# Side-chain changes in a minibinder against an archaeal GINS-domain protein

The target, a GINS subunit domain-containing protein from Thermofilaceae, presents a largely helical site where hydrophobic side chains lie among acidic and basic ones. A binder must cover the nonpolar patches while accommodating the charges beside them. All structures and binding changes described here are computed, and none has been confirmed by measurement.

Target sequence: MLVPGLLDTLFYSDIEVPLIIEKEGKESIAGLDIKLKPGMKIKLPYTYALELISRKEARIDVEAFKASLNLKKLSWNESKSEALQPLEEGFYLKLMLYVSHLKYEASKGDAEREAELKSVRIAFSDLLSLRLKKIVALAVASAQAERDKMRNMTREEQLLYTQLCSLISSWSDSMKRLVGVV

Starting binder, 93 residues: SKRVEENSLGLRLARIIYRQAPAKLRVLRKIRREVSDPRLRRLASDAIDALEEAAAAGERAETKAQVDRVQAAYRRFSRYGRKLAEELAQVSQ

Predicted starting complex, target first:
């Protein structure tokens, strides 16, 4: 089941986003009183993080994202193994936020950020192709989704795998009935 | 009950939850309509109920107690939503 807004509504609502605070304040978050100071590093749930970023009261902790998003290393690890390699929780969301940051900086004429954006596009495309090939192969090999096969898939990838298993099985069954062998 | 600052994060979150709830409820209701598994339908209904509670409370929240209620309801929505997402990713519909 792939519907518009599914990822934002369900998959990302509980993901914590690393931030650097820009504006001093006192806030009640999850029942705890927290003093916010400029330069403070904090992880906040997705909805809180987006609000603070939109008001320029916080910014994405780019260094934390960049450290966890070494796409060239991830692609290399992925390419040398037949099995899916683990990805950090919230990988696709973190990359989305990092790309948004790069686009913003590049739009201000920052050539270094524009070059970084091009590099990220290439490295991500390579990684995605490697992982997609493995996920499709796993889905073709199974008539039903198998939890053991999902071990290193992200939640987004698990949804894809499960849908693929169902679709391929349904189509195969239809062809067998059409031909008359079932 | 004690009022919170007008621009506090808690109040702003309450208003955001209220404003974003219709789009999220449309997604949840579409999921509930399309799944046949009673357990998935119950999870979707629980997520819907929690989000509706958070949104209703958030529309006119002014006090710390009201803000805390919005956040508590939204945390329940997030928990049910996470379970629903996990089940959707791991089971045939």
């Amino acid at each position: 089941m792939l519907v518009p807004g599914l990822l934002d509504t369900l998959f990302y609502s509980d993901i914590e986003v690393p931030l650097i605070i820009e504006k001093e304040g006192k806030e009640s978050i999850a029942g705890l009183d927290i003093k916010l100071k400029p330069g403070m590093k904090i992880k906040l749930p997705y909805t809180y993080a987006l609000e603070l970023i939109s008001r320029k009261e916080a910014r994405i902790d780019v260094e934390a994202f960049k450290a966890s998003l070494n796409l060239k290393k991830l692609s290399w690890n992925e390419s040398k193994s037949e099995a899916l390699q683990p990805l950090e929780e919230g990988f696709y969301l973190k990359l989305m936020l990092y790309v948004s940051h790069l686009k913003y900086e590049a739009s201000k004429g920052d050539a270094e950020r524009e070059a970084e954006l091009k590099s990220v596009r290439i490295a991500f495309s390579d990684l995605l192709s490697l992982r997609l090939k493995k996920i499709v192969a796993l889905a073709v090999a199974s008539a039903q989704a198998e939890r053991d096969k999902m071990r290193n898939m992200t939640r987004e990838e698990q949804l894809l795998y499960t849908q693929l298993c169902s679709l391929i099985s349904s189509w195969s069954d239809s062809m067998k009935r059409l031909v008359g062998v079932v | 009950s004690k009022r919170v600052e007008e621009n506090s994060l808690g109040l702003r979150l309450a208003r955001i939850i209220y404003r974003q709830a219709p789009a999220k409820l449309r997604v949840l209701r579409k999921i509930r309509r399309e799944v046949s598994d009673p357990r998935l339908r119950r999870l979707a209904s629980d997520a819907i109920d929690a989000l509706e509670e958070a949104a209703a409370a958030g529309e006119r929240a002014e006090t710390k107690a009201q803000v805390d209620r919005v956040q508590a309801a939204y945390r329940r929505f997030s928990r049910y939503g996470r379970k629903l997402a996990e089940e959707l990713a791991q089971v045939s519909q």

Each round mutates the template, meaning the best design so far, and is compared with it. Mutations are always in the binder.

## Helix 1 and the surface around target Glu51

Round 1 introduces Leu13→Val and Ile16→Arg, and the design is predicted to bind more tightly. Leu13 touches only the target's Tyr48, whereas the shorter valine meets Thr47, Tyr48 and Glu51. Arg16 replaces a simple contact with target Glu51 by a salt bridge and also lies against Leu50, probably because its hydrocarbon stem and charged tip suit this mixed surface. Both mutations enter the template.

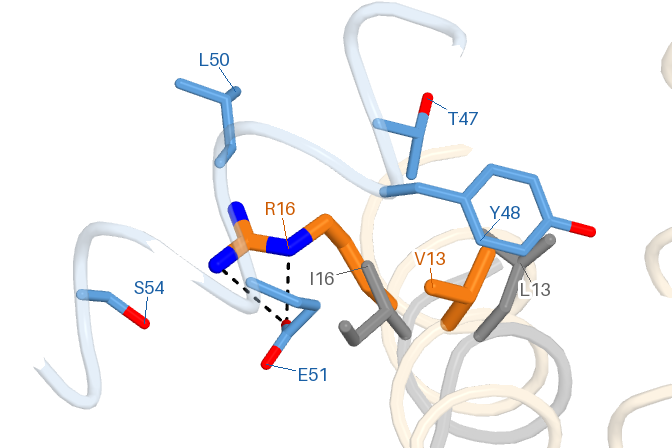
Leu13→Val and Ile16→Arg beside target Thr47, Tyr48, Leu50 and Glu51, with old side chains gray, new ones orange and target residues blue. Here and below, any dashes link polar atoms that lie close in one sampled model; the text goes by what most predictions agree on, which may be fewer bonds.

With Leu9→Met and Phe77→Trp, round 2 is predicted to bind much more weakly. Leu9 nestles among the target's Glu27, Ile29, Tyr48, Glu51 and Leu52, and methionine keeps all but Glu51. On helix 3, Trp77 retains target Thr9 but loses Ser13. Either replacement may fit less well, although these modest changes hardly explain so large a drop.

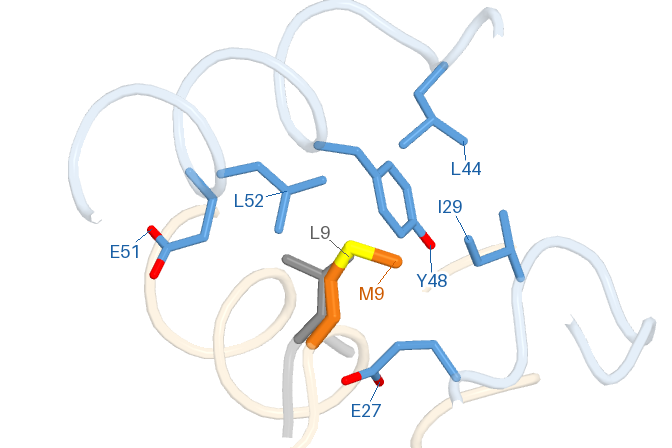
Leu9→Met among target Glu27, Ile29, Tyr48, Glu51 and Leu52.

## Helix 3 and the following loop

Round 3, Ala85→Val with Gln90→Glu, is less likely to bind, by the model. Valine touches the same target residues as alanine, Leu10 and Phe11, and the previously peripheral position 90 gains a salt bridge to target Arg147. However, binder Val27 and Leu28 lose target Thr9. Extra bulk at 85 may shift the binder enough to outweigh the new charge pair.

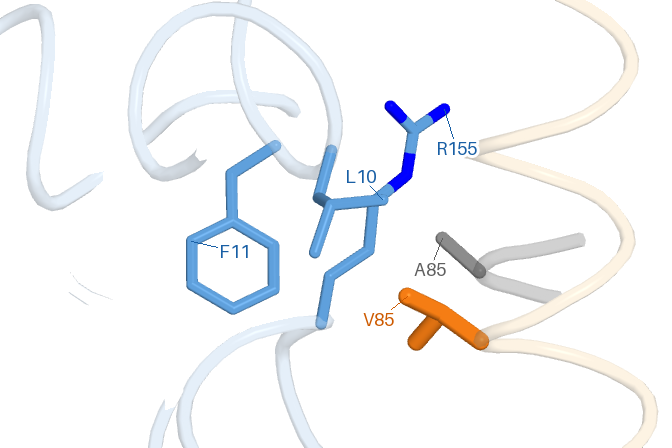
Ala85→Val beside target Leu10, Phe11 and Arg155.

Round 4 combines Lys64→Gln, Gln71→Glu and Ala89→Ile, and predicted binding tightens. Gln64 forms a hydrogen bond to target Ser28, which lysine only grazes. Glu71 preserves the glutamine's hydrogen bonds to target Tyr48 and the Ala30 backbone. Ile89 extends alanine's contact with target Gln158 to Arg155 and Leu159, plausibly burying more nonpolar surface. Their contributions cannot be separated, and all three are carried forward.

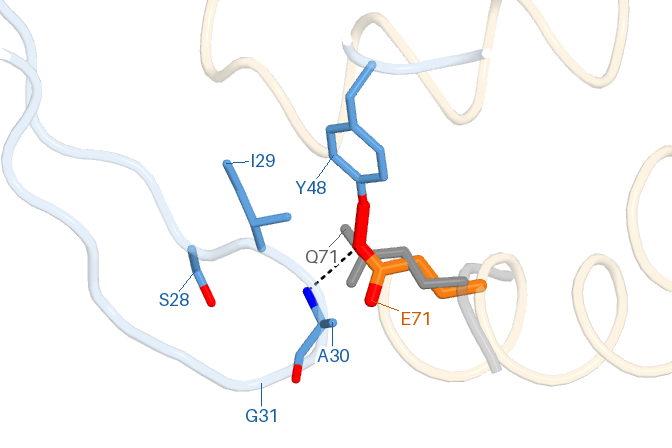
Gln71→Glu near target Ser28, Ala30 and Tyr48.

## Contacts shared between helices 1 and 3

Leu9→Phe and Leu84→His, in round 5, weaken predicted binding. Phenylalanine keeps all the leucine's partners, and His84 makes fuller contact with target Leu10. Nearby, binder Glu71 loses its hydrogen bond to target Tyr48, and Val13 loses Thr47. The ring at 9 may disturb these neighbors, or polar histidine may be a poor match for Leu10.

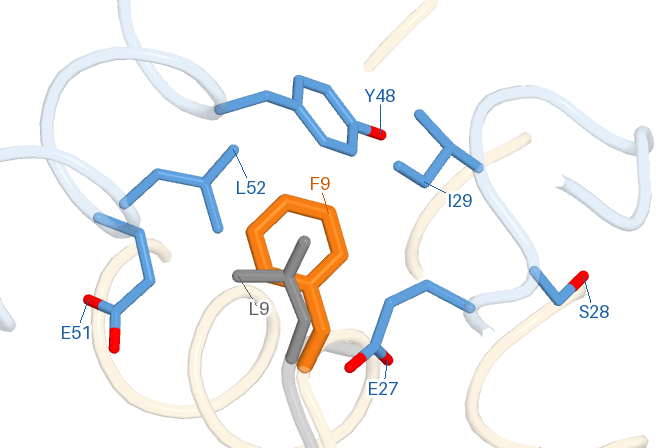
Leu9→Phe among target Glu27, Ile29, Tyr48 and Leu52.

Round 6 makes Val13→Leu and Lys24→Met, and the model finds binding far less likely. Leucine gives up the valine's contact with target Thr47. Met24 moves from the target's Thr9 to Gly5 and Leu6 and, being uncharged, cannot maintain the lysine's salt bridge to Asp8. Either loss could contribute.

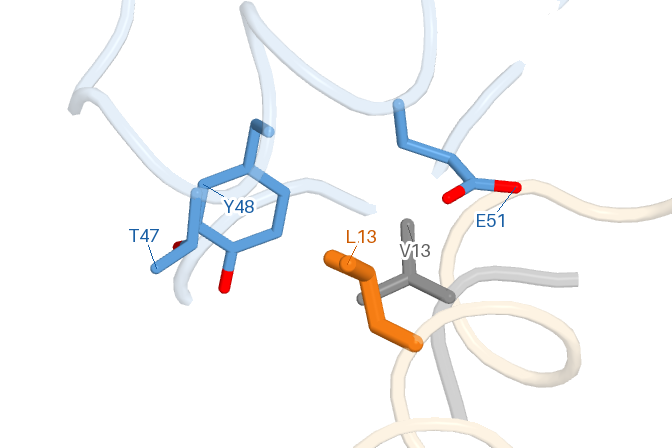
Val13→Leu beside target Thr47, Tyr48 and Glu51.

In round 7, Val13→Ile, Gly81→Met and Val91→Lys leave predicted binding about the same, so the template stands. Isoleucine, branched at the β-carbon like valine, retains target Thr47, Tyr48 and Glu51. Met81 reaches target Thr9 and Leu10, which glycine scarcely can, while Lys91 loses the valine's hold on Ala145 and Glu146. Gain and loss may cancel.

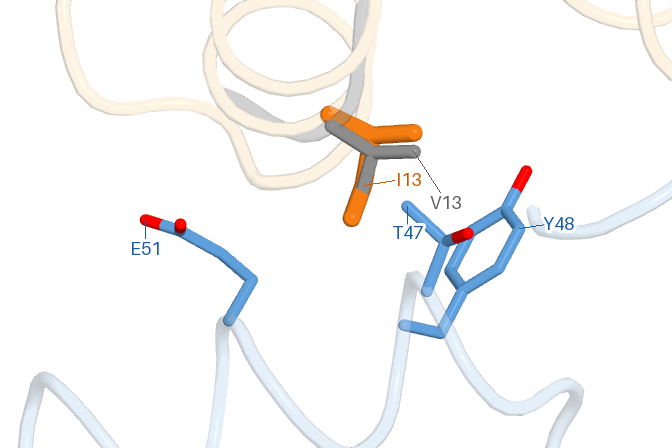
Val13→Ile beside target Thr47, Tyr48 and Glu51.

Round 8 brings together Val13→Leu, Arg16→Val and Tyr74→Lys, and is predicted to bind far more weakly. This time leucine keeps target Thr47 but loses Glu51. Val16 touches Glu51 but forfeits the arginine's salt bridge, its contact with Leu50 and its hydrogen bond to Ser54. Lys74 leaves the tyrosine's place against Thr47. The large drop may reflect several losses on the same target helix.

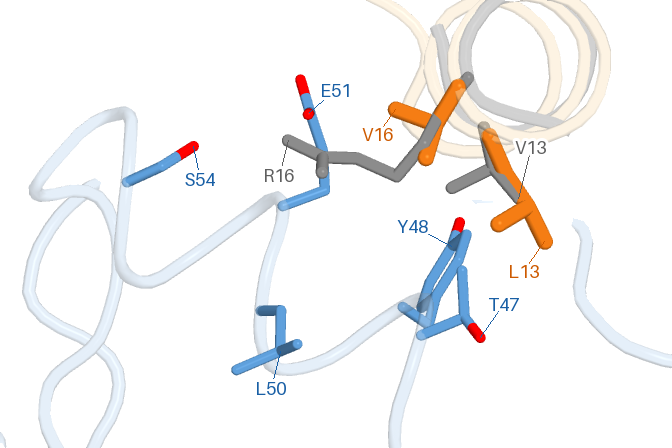
Val13→Leu and Arg16→Val facing target Thr47, Tyr48, Leu50, Glu51 and Ser54.

## The target's N-terminal segment

Leu28→Met and Val91→Ile make no appreciable difference to predicted binding in round 9. Methionine adds target Leu10 to the leucine's contact with Thr9, while Ile91 finds no stable partner in place of Ala145 and Glu146. Both positions appear tolerant, but neither mutation is kept.

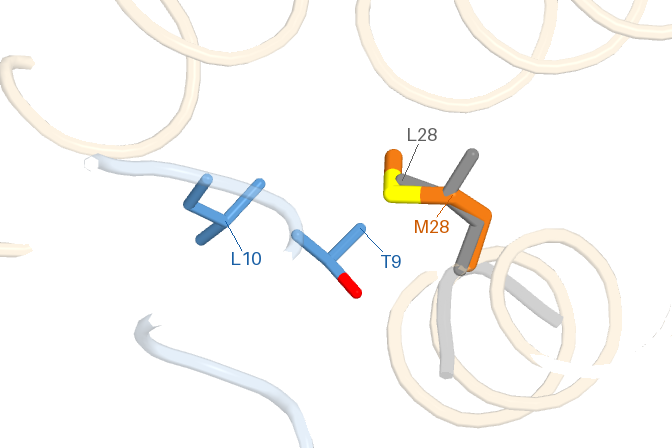
Leu28→Met beside target Thr9 and Leu10.

Round 10, with Lys30→Tyr and Phe77→His, is about as likely to bind as the template, by the model, and is not adopted. The tyrosine ring covers target Met1 as well as the lysine's partner, Val3. His77 loses the phenylalanine's contacts with target Thr9 and Ser13, so these are either dispensable or offset by the tyrosine.

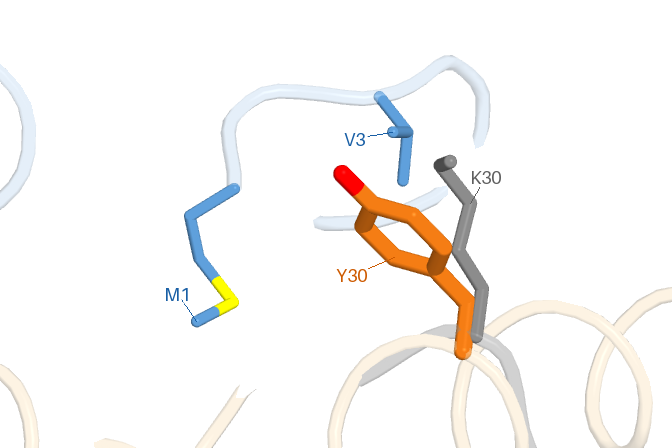
Lys30→Tyr beside target Met1 and Val3.

## The charged and polar side chains of the interface

Round 11 pairs Arg16→Leu with Ser92→Glu, and predicted binding is essentially unchanged. Leu16 rests against target Glu51 without the arginine's salt bridge or its contacts with Leu50 and Ser54. Ser92 only brushes target Gln144, and glutamate makes no lasting contact. Arginine stays in the template but seems optional, which points toward Val13 as the more important change in round 1.

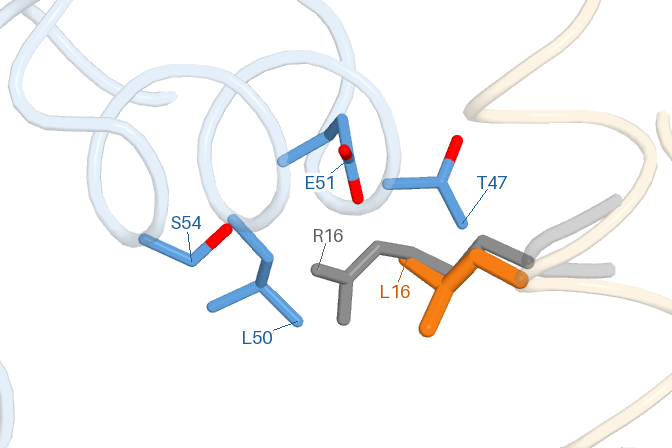
Arg16→Leu near target Leu50, Glu51 and Ser54.

After Ala85→Asn and Glu86→Tyr, in round 12, the model rates binding less likely. Asparagine keeps target Leu10 but loses Phe11, and tyrosine, like the glutamate it replaces, hardly reaches Arg155. Together with round 3, this suggests limited room at 85, although neither round isolates that position.

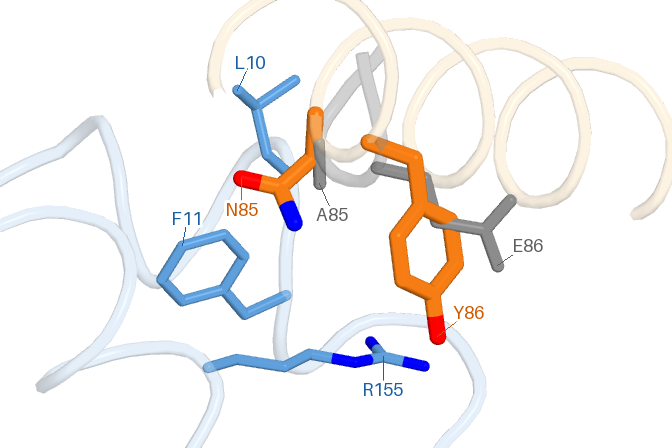
Ala85→Asn and Glu86→Tyr near target Leu10, Phe11 and Arg155.

Round 13 combines Val13→Leu with Lys24→Asn, and predicted binding falls sharply. Leucine again loses target Glu51. Asn24 hydrogen-bonds to target Thr9 but lacks the salt bridge to Asp8. Every return to Leu13 accompanies a large drop, which suggests that the site prefers β-branching, though loss of Lys24 may share the blame here and in round 6.

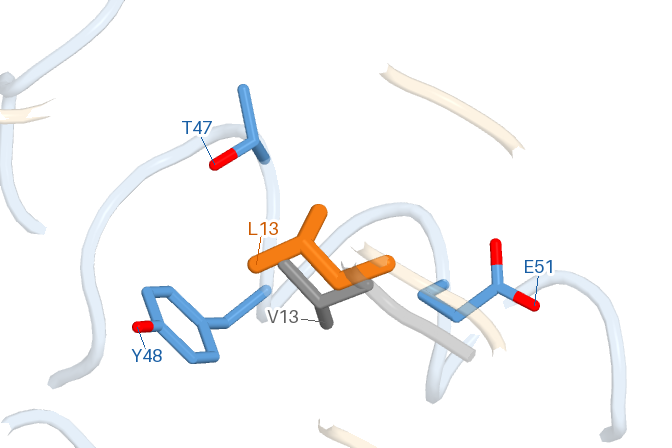
Val13→Leu against target Thr47, Tyr48 and Glu51.

Arg12→Glu, Glu34→His and Phe77→Ile make round 14 far less likely to bind, by the model. No reliable bound arrangement emerges, so the new contacts are unknown. In the template, Arg12 forms salt bridges with target Glu51 and Glu57 despite the nearby Arg55, and a glutamate would be expected to repel both acids. This is the likeliest cause, since Glu34 only skims target Met1 and round 10 tolerates losing the Phe77 contacts.

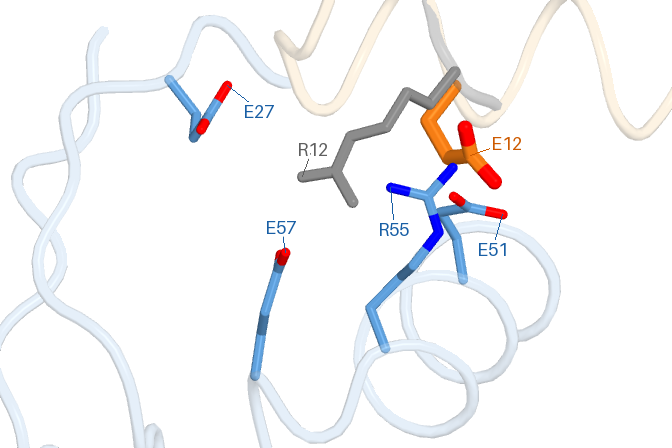
Arg12→Glu, laid onto the earlier design's pose, near target Glu27, Glu51, Arg55 and Glu57.

## The end of helix 3 and target Arg155

With Ala85→Ser and Glu86→Asp, round 15 is predicted to bind more tightly. Serine keeps the alanine's contacts with target Leu10 and Phe11 and adds a hydrogen bond to Arg155. Asp86 forms a salt bridge with the same arginine, which the longer glutamate hardly engages. Short, oxygen-bearing side chains apparently reach this charge without crowding the hydrophobic patch beside it. Both join the template.

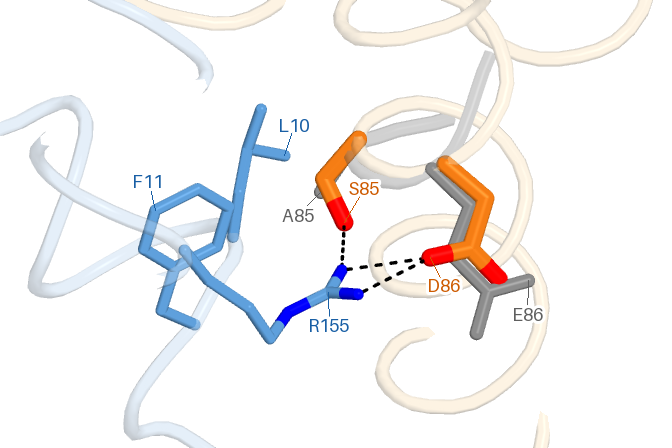
Ala85→Ser and Glu86→Asp beside target Leu10, Phe11 and Arg155.

Round 16 introduces Leu88→Thr and Ile89→Gln, and the design is predicted to bind more weakly. Leu88 lightly touches the target's Leu10, Leu159, Thr162 and Gln163, and threonine only Thr162. Gln89 gains a hydrogen bond to target Gln158 but loses the isoleucine's contacts with Arg155 and Leu159, along with its backbone hydrogen bond to Thr162. The new bond probably cannot repay the lost nonpolar coverage.

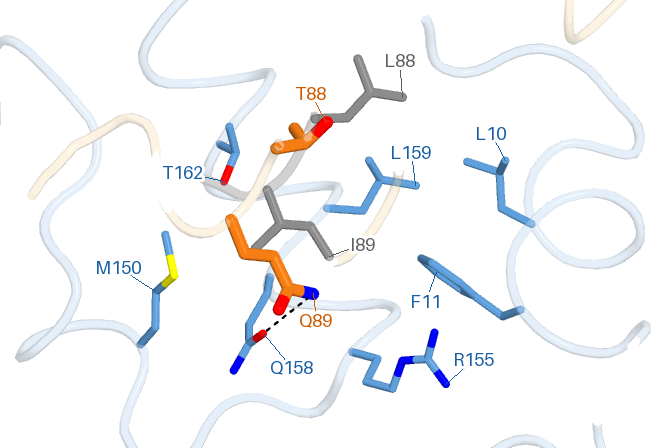
Leu88→Thr and Ile89→Gln near target Arg155, Gln158, Leu159 and Thr162.

## The resulting interface

The best design is that of round 15, carrying Leu13→Val, Ile16→Arg, Lys64→Gln, Gln71→Glu, Ala85→Ser, Glu86→Asp and Ala89→Ile. It is predicted to bind much more tightly than the starting binder, and its interface is modelled with confidence.

Final sequence: SKRVEENSLGLRVARRIYRQAPAKLRVLRKIRREVSDPRLRRLASDAIDALEEAAAAGERAETQAQVDRVEAAYRRFSRYGRKLSDELIQVSQ

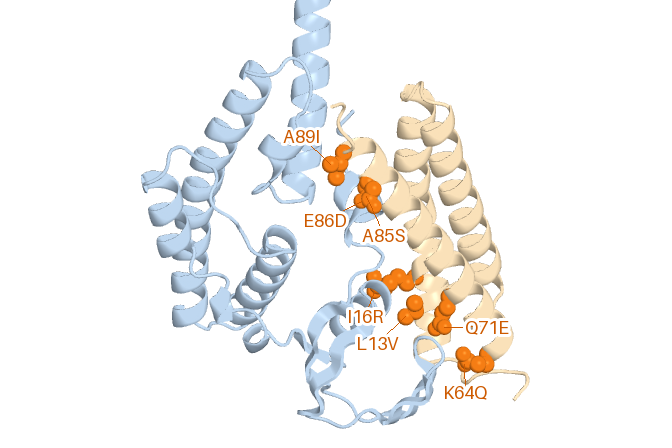
The whole final complex, with the target pale blue, the binder pale orange and side chains that differ from the start as orange spheres.

Because mutations are always tested in groups, preferences at single positions remain inferences. On binder helix 1, the predictions favor leucine at 9 against target Ile29, Tyr48 and Leu52, and valine or isoleucine at 13 against Thr47, Tyr48 and Glu51. They also favor positive charges at 12, facing target Glu51 and Glu57, and at 24, facing Asp8. Position 16 accepts arginine or leucine.

On helix 3, they favor a hydrogen-bonding side chain at 71 toward target Tyr48 and Ala30. Serine at 85 and aspartate at 86 suit target Arg155, and hydrophobic residues at 88 and 89 suit the surface around Leu159. Binder positions 28, 30, 91 and 92 appear more forgiving.

The predictions argue against methionine or phenylalanine at 9, an acid at 12, leucine at 13, an uncharged residue at 24, anything larger than serine at 85, and polar replacements at 88 and 89.